Side-chain changes in a nanobody designed against a UBC core domain-containing protein

The starting design was a nanobody (VHH) modelled against a UBC core domain-containing protein from Protostomia, where it sat on a surface formed mostly by strands and loops.

Target sequence: MATSSGGDSQEGWLFLVASGSGDGSVSWGLENEDDMDLRVWTGTIIGPPRTTYEGRIYNLRIECGDDYPQRPPNVWFITRINMKGIDHMGKVCSRDVPILCKWQNSYTMATLLRDLRRSMTLKENLKLPQPPEGSTY

Starting nanobody: QVQLQESGGGLVQPGGSLRLSCAASGSISGIIFMGWYRQAPGKQREPVAISLTEEKLLYAEPVKGRFTISRDNAQNKVYLQMNSLKPEDTAVYYCWLMDVEIFRNSWGQGTQVTVSS

Predicted starting complex, target first:
Amino acid sequence: MATSSGGDSQEGWLFLVASGSGDGSVSWGLENEDDMDLRVWTGTIIGPPRTTYEGRIYNLRIECGDDYPQRPPNVWFITRINMKGIDHMGKVCSRDVPILCKWQNSYTMATLLRDLRRSMTLKENLKLPQPPEGSTY
Amino acid sequence: QVQLQESGGGLVQPGGSLRLSCAASGSISGIIFMGWYRQAPGKQREPVAISLTEEKLLYAEPVKGRFTISRDNAQNKVYLQMNSLKPEDTAVYYCWLMDVEIFRNSWGQGTQVTVSS
Repeated sequence: MATSSGGDSQEGWLFLVASGSGDGSVSWGLENEDDMDLRVWTGTIIGPPRTTYEGRIYNLRIECGDDYPQRPPNVWFITRINMKGIDHMGKVCSRDVPILCKWQNSYTMATLLRDLRRSMTLKENLKLPQPPEGSTY
Repeated sequence: QVQLQESGGGLVQPGGSLRLSCAASGSISGIIFMGWYRQAPGKQREPVAISLTEEKLLYAEPVKGRFTISRDNAQNKVYLQMNSLKPEDTAVYYCWLMDVEIFRNSWGQGTQVTVSS
């Protein structure tokens, strides 16, 4: 069941229909609840401990095209991040993100966001210097 | 897998009314959106009315004030009351469901609505 409303713990994040992981590390919901296209979603990842991402809130834009789920969504970080596979505009490049490169129509939003969060803990990423917290593209 | 069964289409004169019904059956794993799309000859399928929840209802601009969507979550049914019908509403109307947890759309086979004088 979707539960959402603005909360004191996360300013400015409001979703009418939202879901997320049980441990709270990722979440997602419609970007515009009045848009009948239902194509654009906002995702959130909480940076994992023992990384330079720790505790930071990363907002993402996720766009499901006409061929979704047969084809993967397009994904952009809105919050600035230094991580392998993310280009200068914040777009997640499929070549460096296996879930997008080897997409299967059974994959879900939760799977995508968890995989991106796990990538933050990889040796190649976990100590990368990060842009100012909260800055955006 | 979810199956959708529509009913209630037909031929009606301008100004008339029709009520479409749709029942969903099968495996539903979580939160769902339900609604109606339509496709007129030579045009792309477009949304008509969408129920995100029983209380959050969206309408395409051409149908606002004339069409009313409602749903029965206990029975997984959705309805479209179409009033003040116009020839421009002529289309095949499709029941639609999206399972938000797995991001899967399901479609009915469609029911023809024809509005002609």

All structures and binding outcomes described here were predicted by computation, and none was measured. Residues are numbered sequentially along each chain, not by an antibody convention.

In the binder's CDR1, F33 lay against target V17, L30, L38 and W41. Framework P47 and CDR2 residues I50, L52, K56 and L58 covered the target stretch from L30 to L38, with K56 forming a salt bridge to target D34. In CDR3, W96 met target L38, M98 and V100 met W41, and F103 reached W41, C64, Y68 and M109. Binder R104 touched target P69 and hydrogen-bonded to the backbone of N105. Each variant was made from, and compared with, the best design at that point, called the parent sequence.

1. The binder with I31V in CDR1 and M98F and F103W in CDR3 was predicted to bind more avidly than the starting design. V31 touched target M1, whereas I31 had only grazed V17 and A18. F98 kept the contact with target W41, now ring against ring. W103 retained target W41 and M109, left C64, added W28 and T108, and hydrogen-bonded to Y68, which a phenylalanine side chain cannot do. Binder I50 lost target L38, and R104 lost its bond to N105. The larger aromatic surfaces plausibly helped, although no single change could be credited. All three were carried forward.

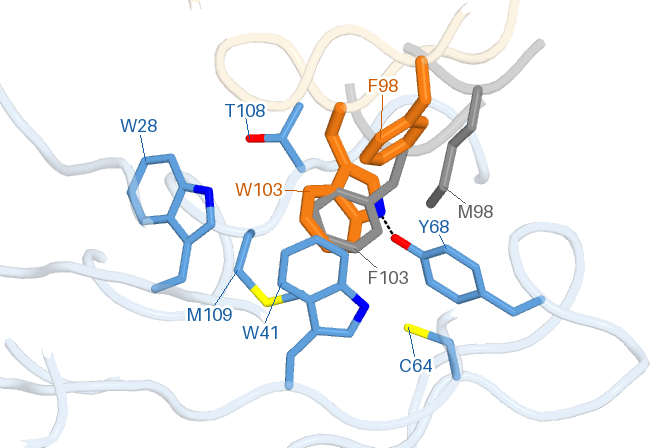
F103W and M98F, with old side chains in gray, new ones in orange, and target W28, W41, C64, Y68, T108 and M109 in blue. These views use one predicted model apiece and draw its polar contacts as dashes; some don't hold up in repeat predictions, and the text doesn't count them.

2. With L52K in CDR2, the binder's predicted hold on the target loosened sharply. L52 had rested against target L30 and E33, and the variant could not be placed reliably. Although lysine might seem a good partner for E33, the cost of bringing a charge beside nonpolar L30 probably outweighed any attraction. L52 was retained.

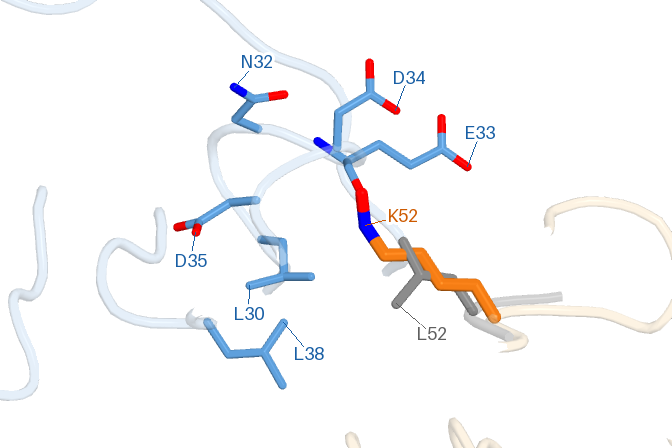
L52K shown with target L30, N32, E33, D34, D35 and L38.

3. For T53V in CDR2, the computed binding outlook was strongly negative. T53 had only brushed target V17, yet the variant had no dependable binding position. Valine is similar in size but replaces a hydroxyl with a methyl, so the hydroxyl may have supported the binder's own loop. The target contacts did not explain the loss, and the change was dropped.

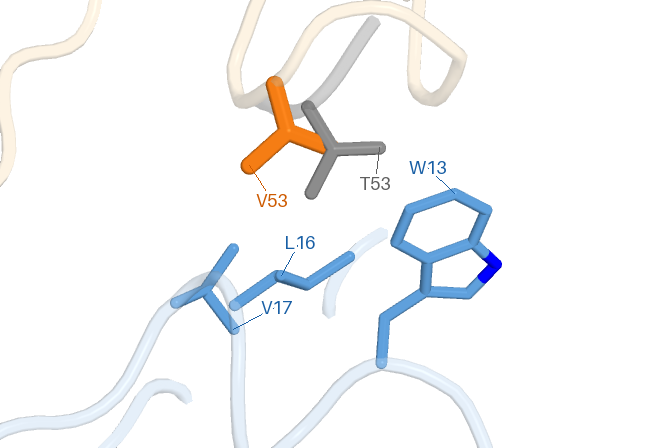
T53V shown with target W13, L16 and V17.

4. The binder with F33Y in CDR1 was expected to bind far less avidly than the parent sequence. F33 had occupied a hydrophobic patch of target V17, L38 and W41, and no reliable complex emerged with tyrosine. The added hydroxyl may have crowded this patch or been buried without a hydrogen-bond partner. The parent sequence stood.

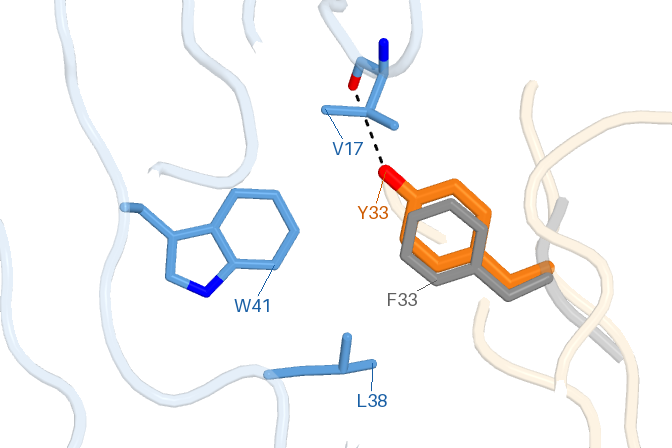
F33Y beside target V17, L38 and W41.

5. With I102L in CDR3, the modelled hold on the target tightened. Both isomers made only glancing contact with target T108, and binder V31 lost its contact with target M1, so the contacts offered no explanation. Moving the side-chain branch away from the backbone may have eased the conformation of CDR3. L102 was carried forward.

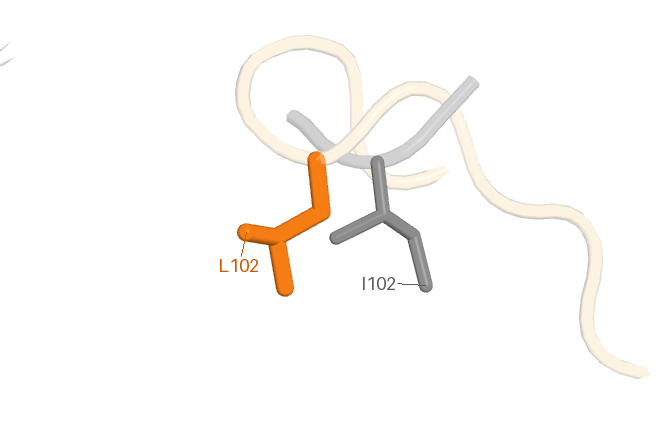
I102L, with no target residue near enough to be drawn.

6. For G30S in CDR1, the predicted effect on binding was positive. Neither residue made a persistent contact with the target, which suggested an indirect benefit. Serine allows fewer backbone conformations than glycine and could have steadied the loop. S30 joined the parent sequence.

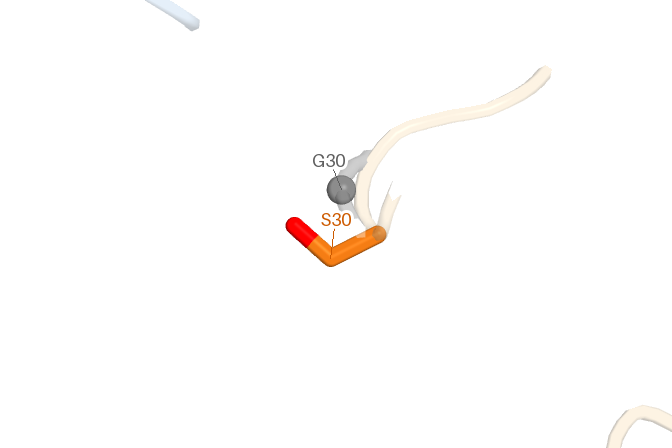
G30S, with no target residue close enough to appear.

7. The binder with L58W in CDR2 was predicted to bind much less avidly than the parent sequence. L58 had fitted against target loop residues E33, D34 and M36, whereas the variant found no convincing placement. The rigid indole was probably too bulky for that space, and the change was discarded.

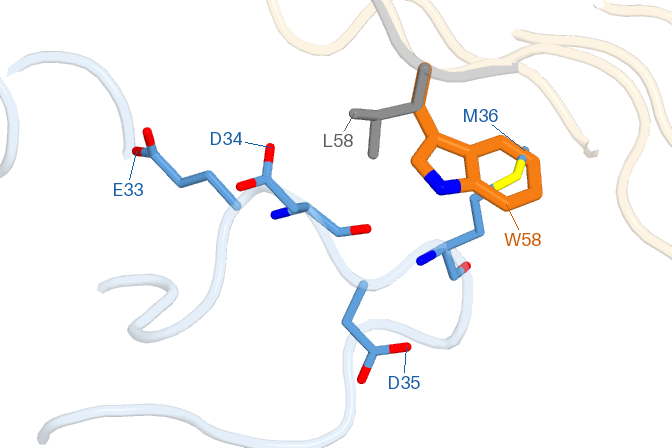
L58W laid onto the earlier design's pose, with target E33, D34, D35 and M36.

8. With L58Q, the computed hold on the target loosened greatly. Glutamine is much nearer leucine in size and could in principle hydrogen-bond to target E33 or D34, but the complex was again uncertain. This suggested that the position also needed nonpolar surface, to cover target M36 and the methylene groups of the acidic residues. L58 remained.

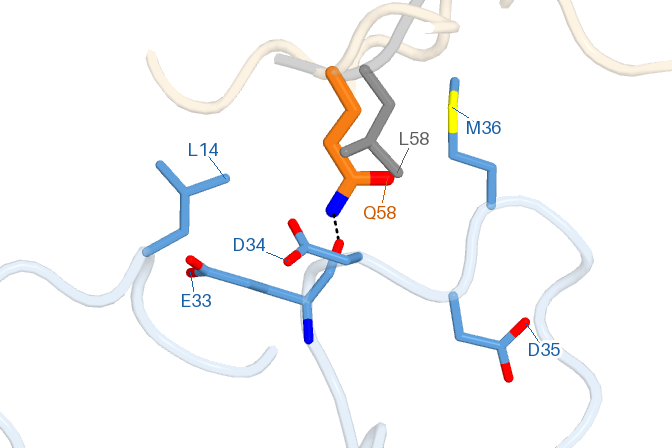
L58Q shown with target L14, E33, D34, D35 and M36.

9. For F33L in CDR1, the computed binding outlook was favorable. In the parent sequence, F33 contacted target L30, L38 and W41, while the smaller L33 met V17 and L38. Binder T53 and K56 also both gained contact with target L16. Leucine may have preserved the hydrophobic match while letting CDR2 settle closer to the target, offsetting the loss of the ring. L33 was carried forward.

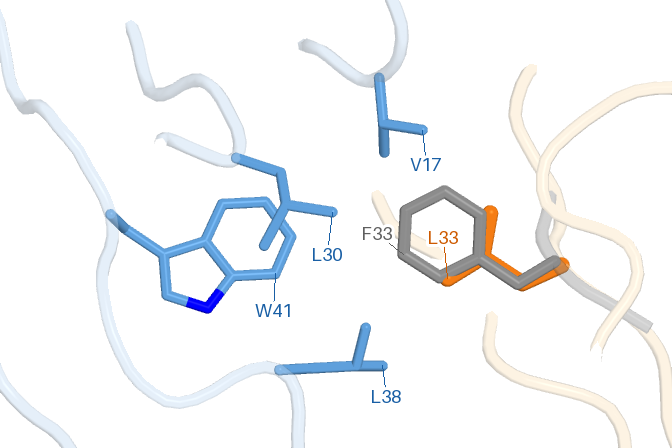
F33L beside target V17, L30, L38 and W41.

10. The binder with L58I in CDR2 was expected to bind about as avidly as the parent sequence. I58 kept the contacts with target D34 and M36 but gave up E33. A nonpolar side chain of the same volume apparently sufficed despite its different branching. With no clear gain, L58 was kept.

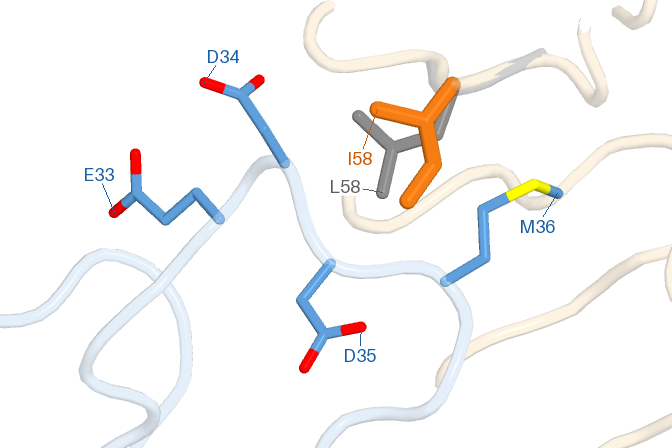
L58I beside target E33, D34, D35 and M36.

11. With W96F in CDR3, the predicted hold on the target weakened severely. F96 still touched target L38, as W96 had, but contacts shifted farther along the loop. Binder W103 lost target T108 and its hydrogen bond to Y68, instead lying against C64 and Y68, while binder R104 gained a hydrogen bond to Y68. The larger ring at 96 may therefore have braced CDR3 in a way that positioned W103. The change was not kept.

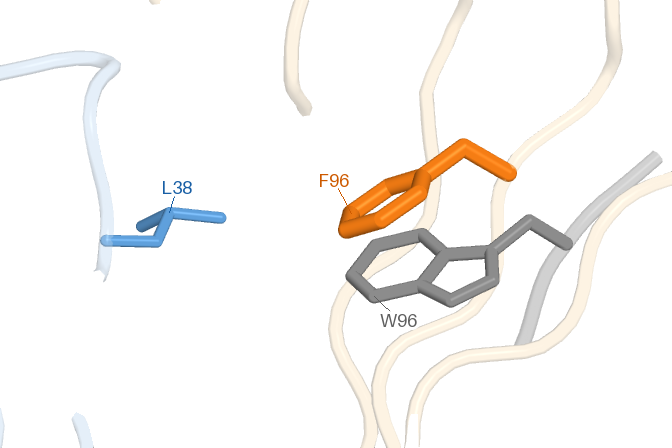
W96F shown with target L38.

12. For L58Y in CDR2, the predicted effect on binding was strongly negative. Leucine's contacts with target E33, D34 and M36 gave way to a complex with no well-defined arrangement. Together with the tryptophan result, this suggested that the site had little room for an aromatic ring, even one bearing a hydrogen-bond donor. The parent sequence was unchanged.

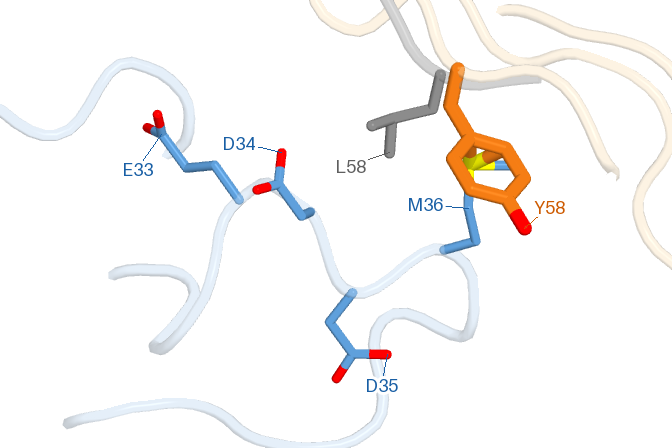
L58Y beside target E33, D34, D35 and M36.

13. The binder with L58W in CDR2 and F98L and L102Y in CDR3 was predicted to bind far less avidly than the parent sequence. Beforehand, L58 had met target E33, D34 and M36, F98 had met W41, and L102 had skimmed T108. The variant could not be positioned with any certainty. L58W had been damaging alone in variant 7 and may have been sufficient here, so the other two changes could not be judged. None was adopted.

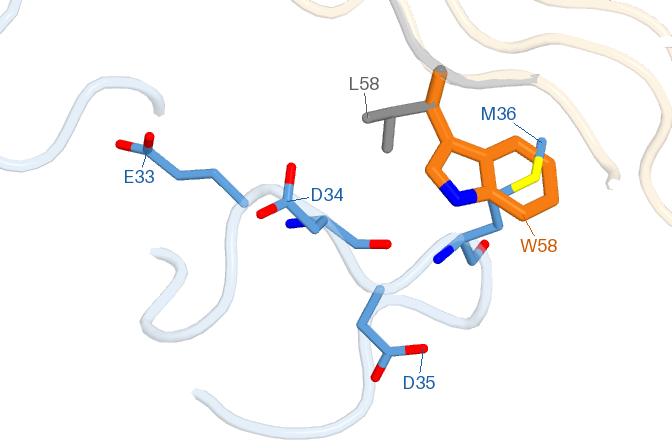
L58W in this variant, laid onto the earlier design's pose, with target E33, D34, D35 and M36.

14. With L52K, now in a parent sequence that also carried S30, L33 and L102, the modelled hold again loosened sharply. This time the contacts could be examined. K52 still touched target L30 and replaced leucine's packing against E33 with a hydrogen bond to that residue's backbone. However, binder K56 and L58 both lost contact with target E33. The new bond apparently did not repay the poorer fit along CDR2, and L52 stayed.

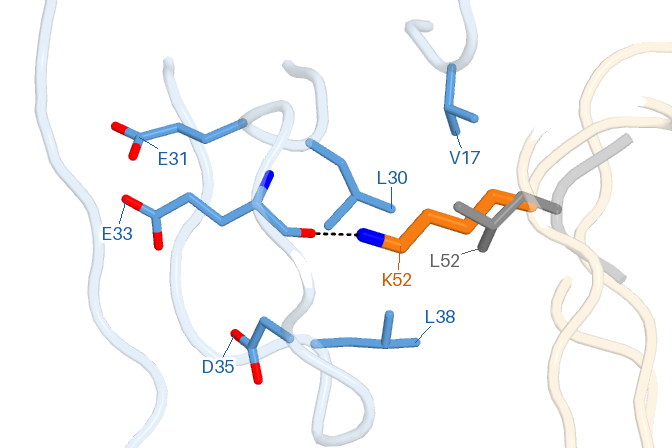
L52K shown with target V17, L30, E31, E33, D35 and L38.

15. For L33N in CDR1, the computed binding outlook was much poorer. L33 had nestled against target V17 and L38, and the variant yielded no trustworthy complex. Asparagine resembles leucine in outline, but its amide would have to shed water to face side chains that offer no hydrogen bonds. Polarity was the likely problem, as it may have been with tyrosine. L33 was retained.

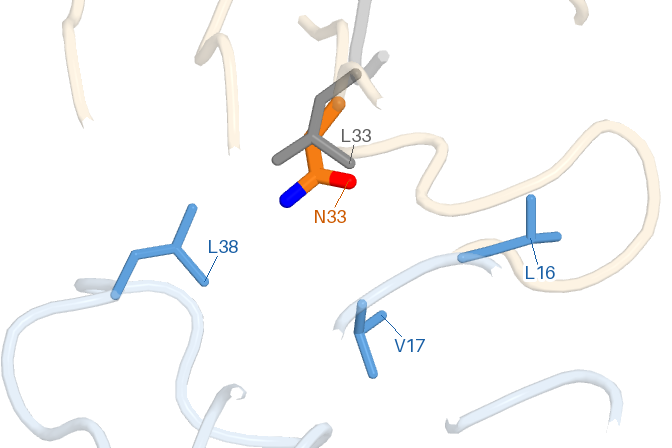
L33N beside target L16, V17 and L38.

16. The binder with F98N in CDR3 was expected to bind much less avidly than the parent sequence. F98 had leaned on target W41, whereas N98 made no lasting target contact. Binder W103 also lost target W28 and T108, and its hydrogen bond to Y68 became a simple contact. Binder R104 regained its bond to the backbone of target N105, evidently without compensating. F98 thus seemed both to cover W41 and to help seat W103, and it was kept.

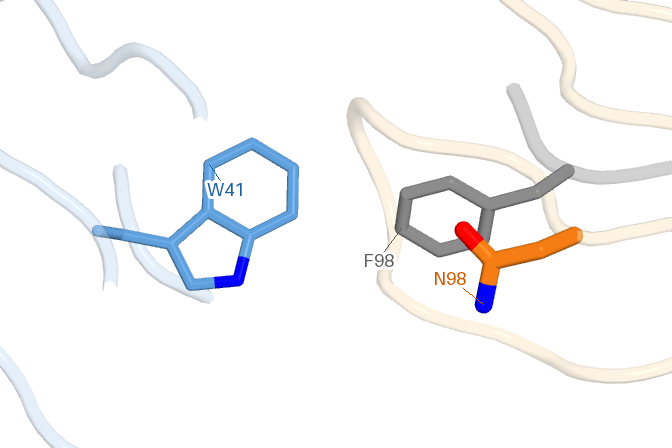
F98N shown with target W41.

17. With V31L in CDR1, L52K in CDR2 and W103F in CDR3, the predicted hold on the target loosened greatly. V31 had lightly touched target A18, L52 had met L30 and E33, and W103 had engaged W28, W41, Y68, T108 and M109. No reliable placement was obtained for the variant. Removing the indole may have hurt, but L52K alone had twice caused a large loss, leaving the effects of V31L and W103F unresolved. All three were discarded.

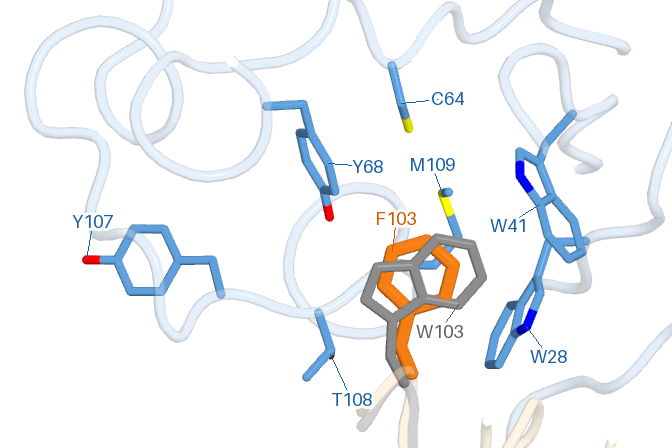
W103F laid onto the earlier design's pose, with target W28, W41, C64, Y68, Y107, T108 and M109.

The best design overall was variant 9, which differed from the start by G30S, I31V, F33L, M98F, I102L and F103W. It was predicted to bind far better than the starting design, and its interface was modelled with confidence.

Final nanobody: QVQLQESGGGLVQPGGSLRLSCAASGSISSVILMGWYRQAPGKQREPVAISLTEEKLLYAEPVKGRFTISRDNAQNKVYLQMNSLKPEDTAVYYCWLFDVELWRNSWGQGTQVTVSS

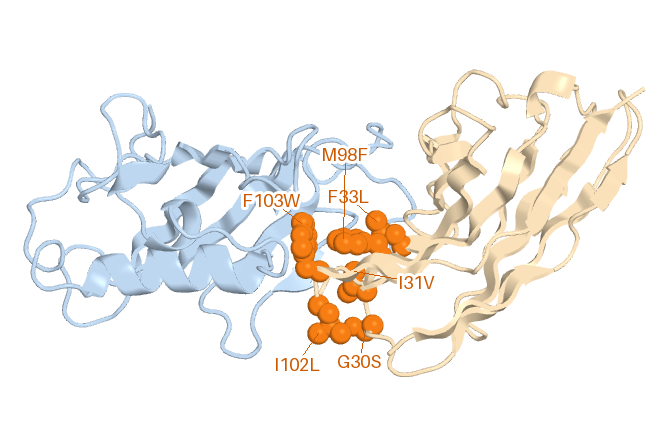
The whole final complex, with the target in pale blue, the binder in pale orange, and side chains that differ from the start as orange spheres.

Against this target, the predictions favored closely fitted hydrophobic side chains. Around target W41, they favored an aromatic CDR3, with binder W96 on target L38, F98 on W41, and W103 among W28, W41, T108 and M109 with a hydrogen bond to Y68. Binder V100, never varied, added contacts with target V17 and W41 and a backbone hydrogen bond to W28. At binder position 33, leucine suited target V17 and L38 better than phenylalanine did. Serine at 30 and leucine at 102 were also favored, despite little or no target contact.

Along the target stretch from L30 to M36, the predictions favored leucine at binder position 52 and leucine or isoleucine at 58, even though that stretch is acidic. The salt bridge to target D34 came from binder K56, which was left unchanged. The substitutions to avoid in the binder were lysine at 52, valine for threonine at 53, glutamine or a large aromatic residue at 58, tyrosine or asparagine at 33, the smaller phenylalanine ring at 96, and asparagine at 98.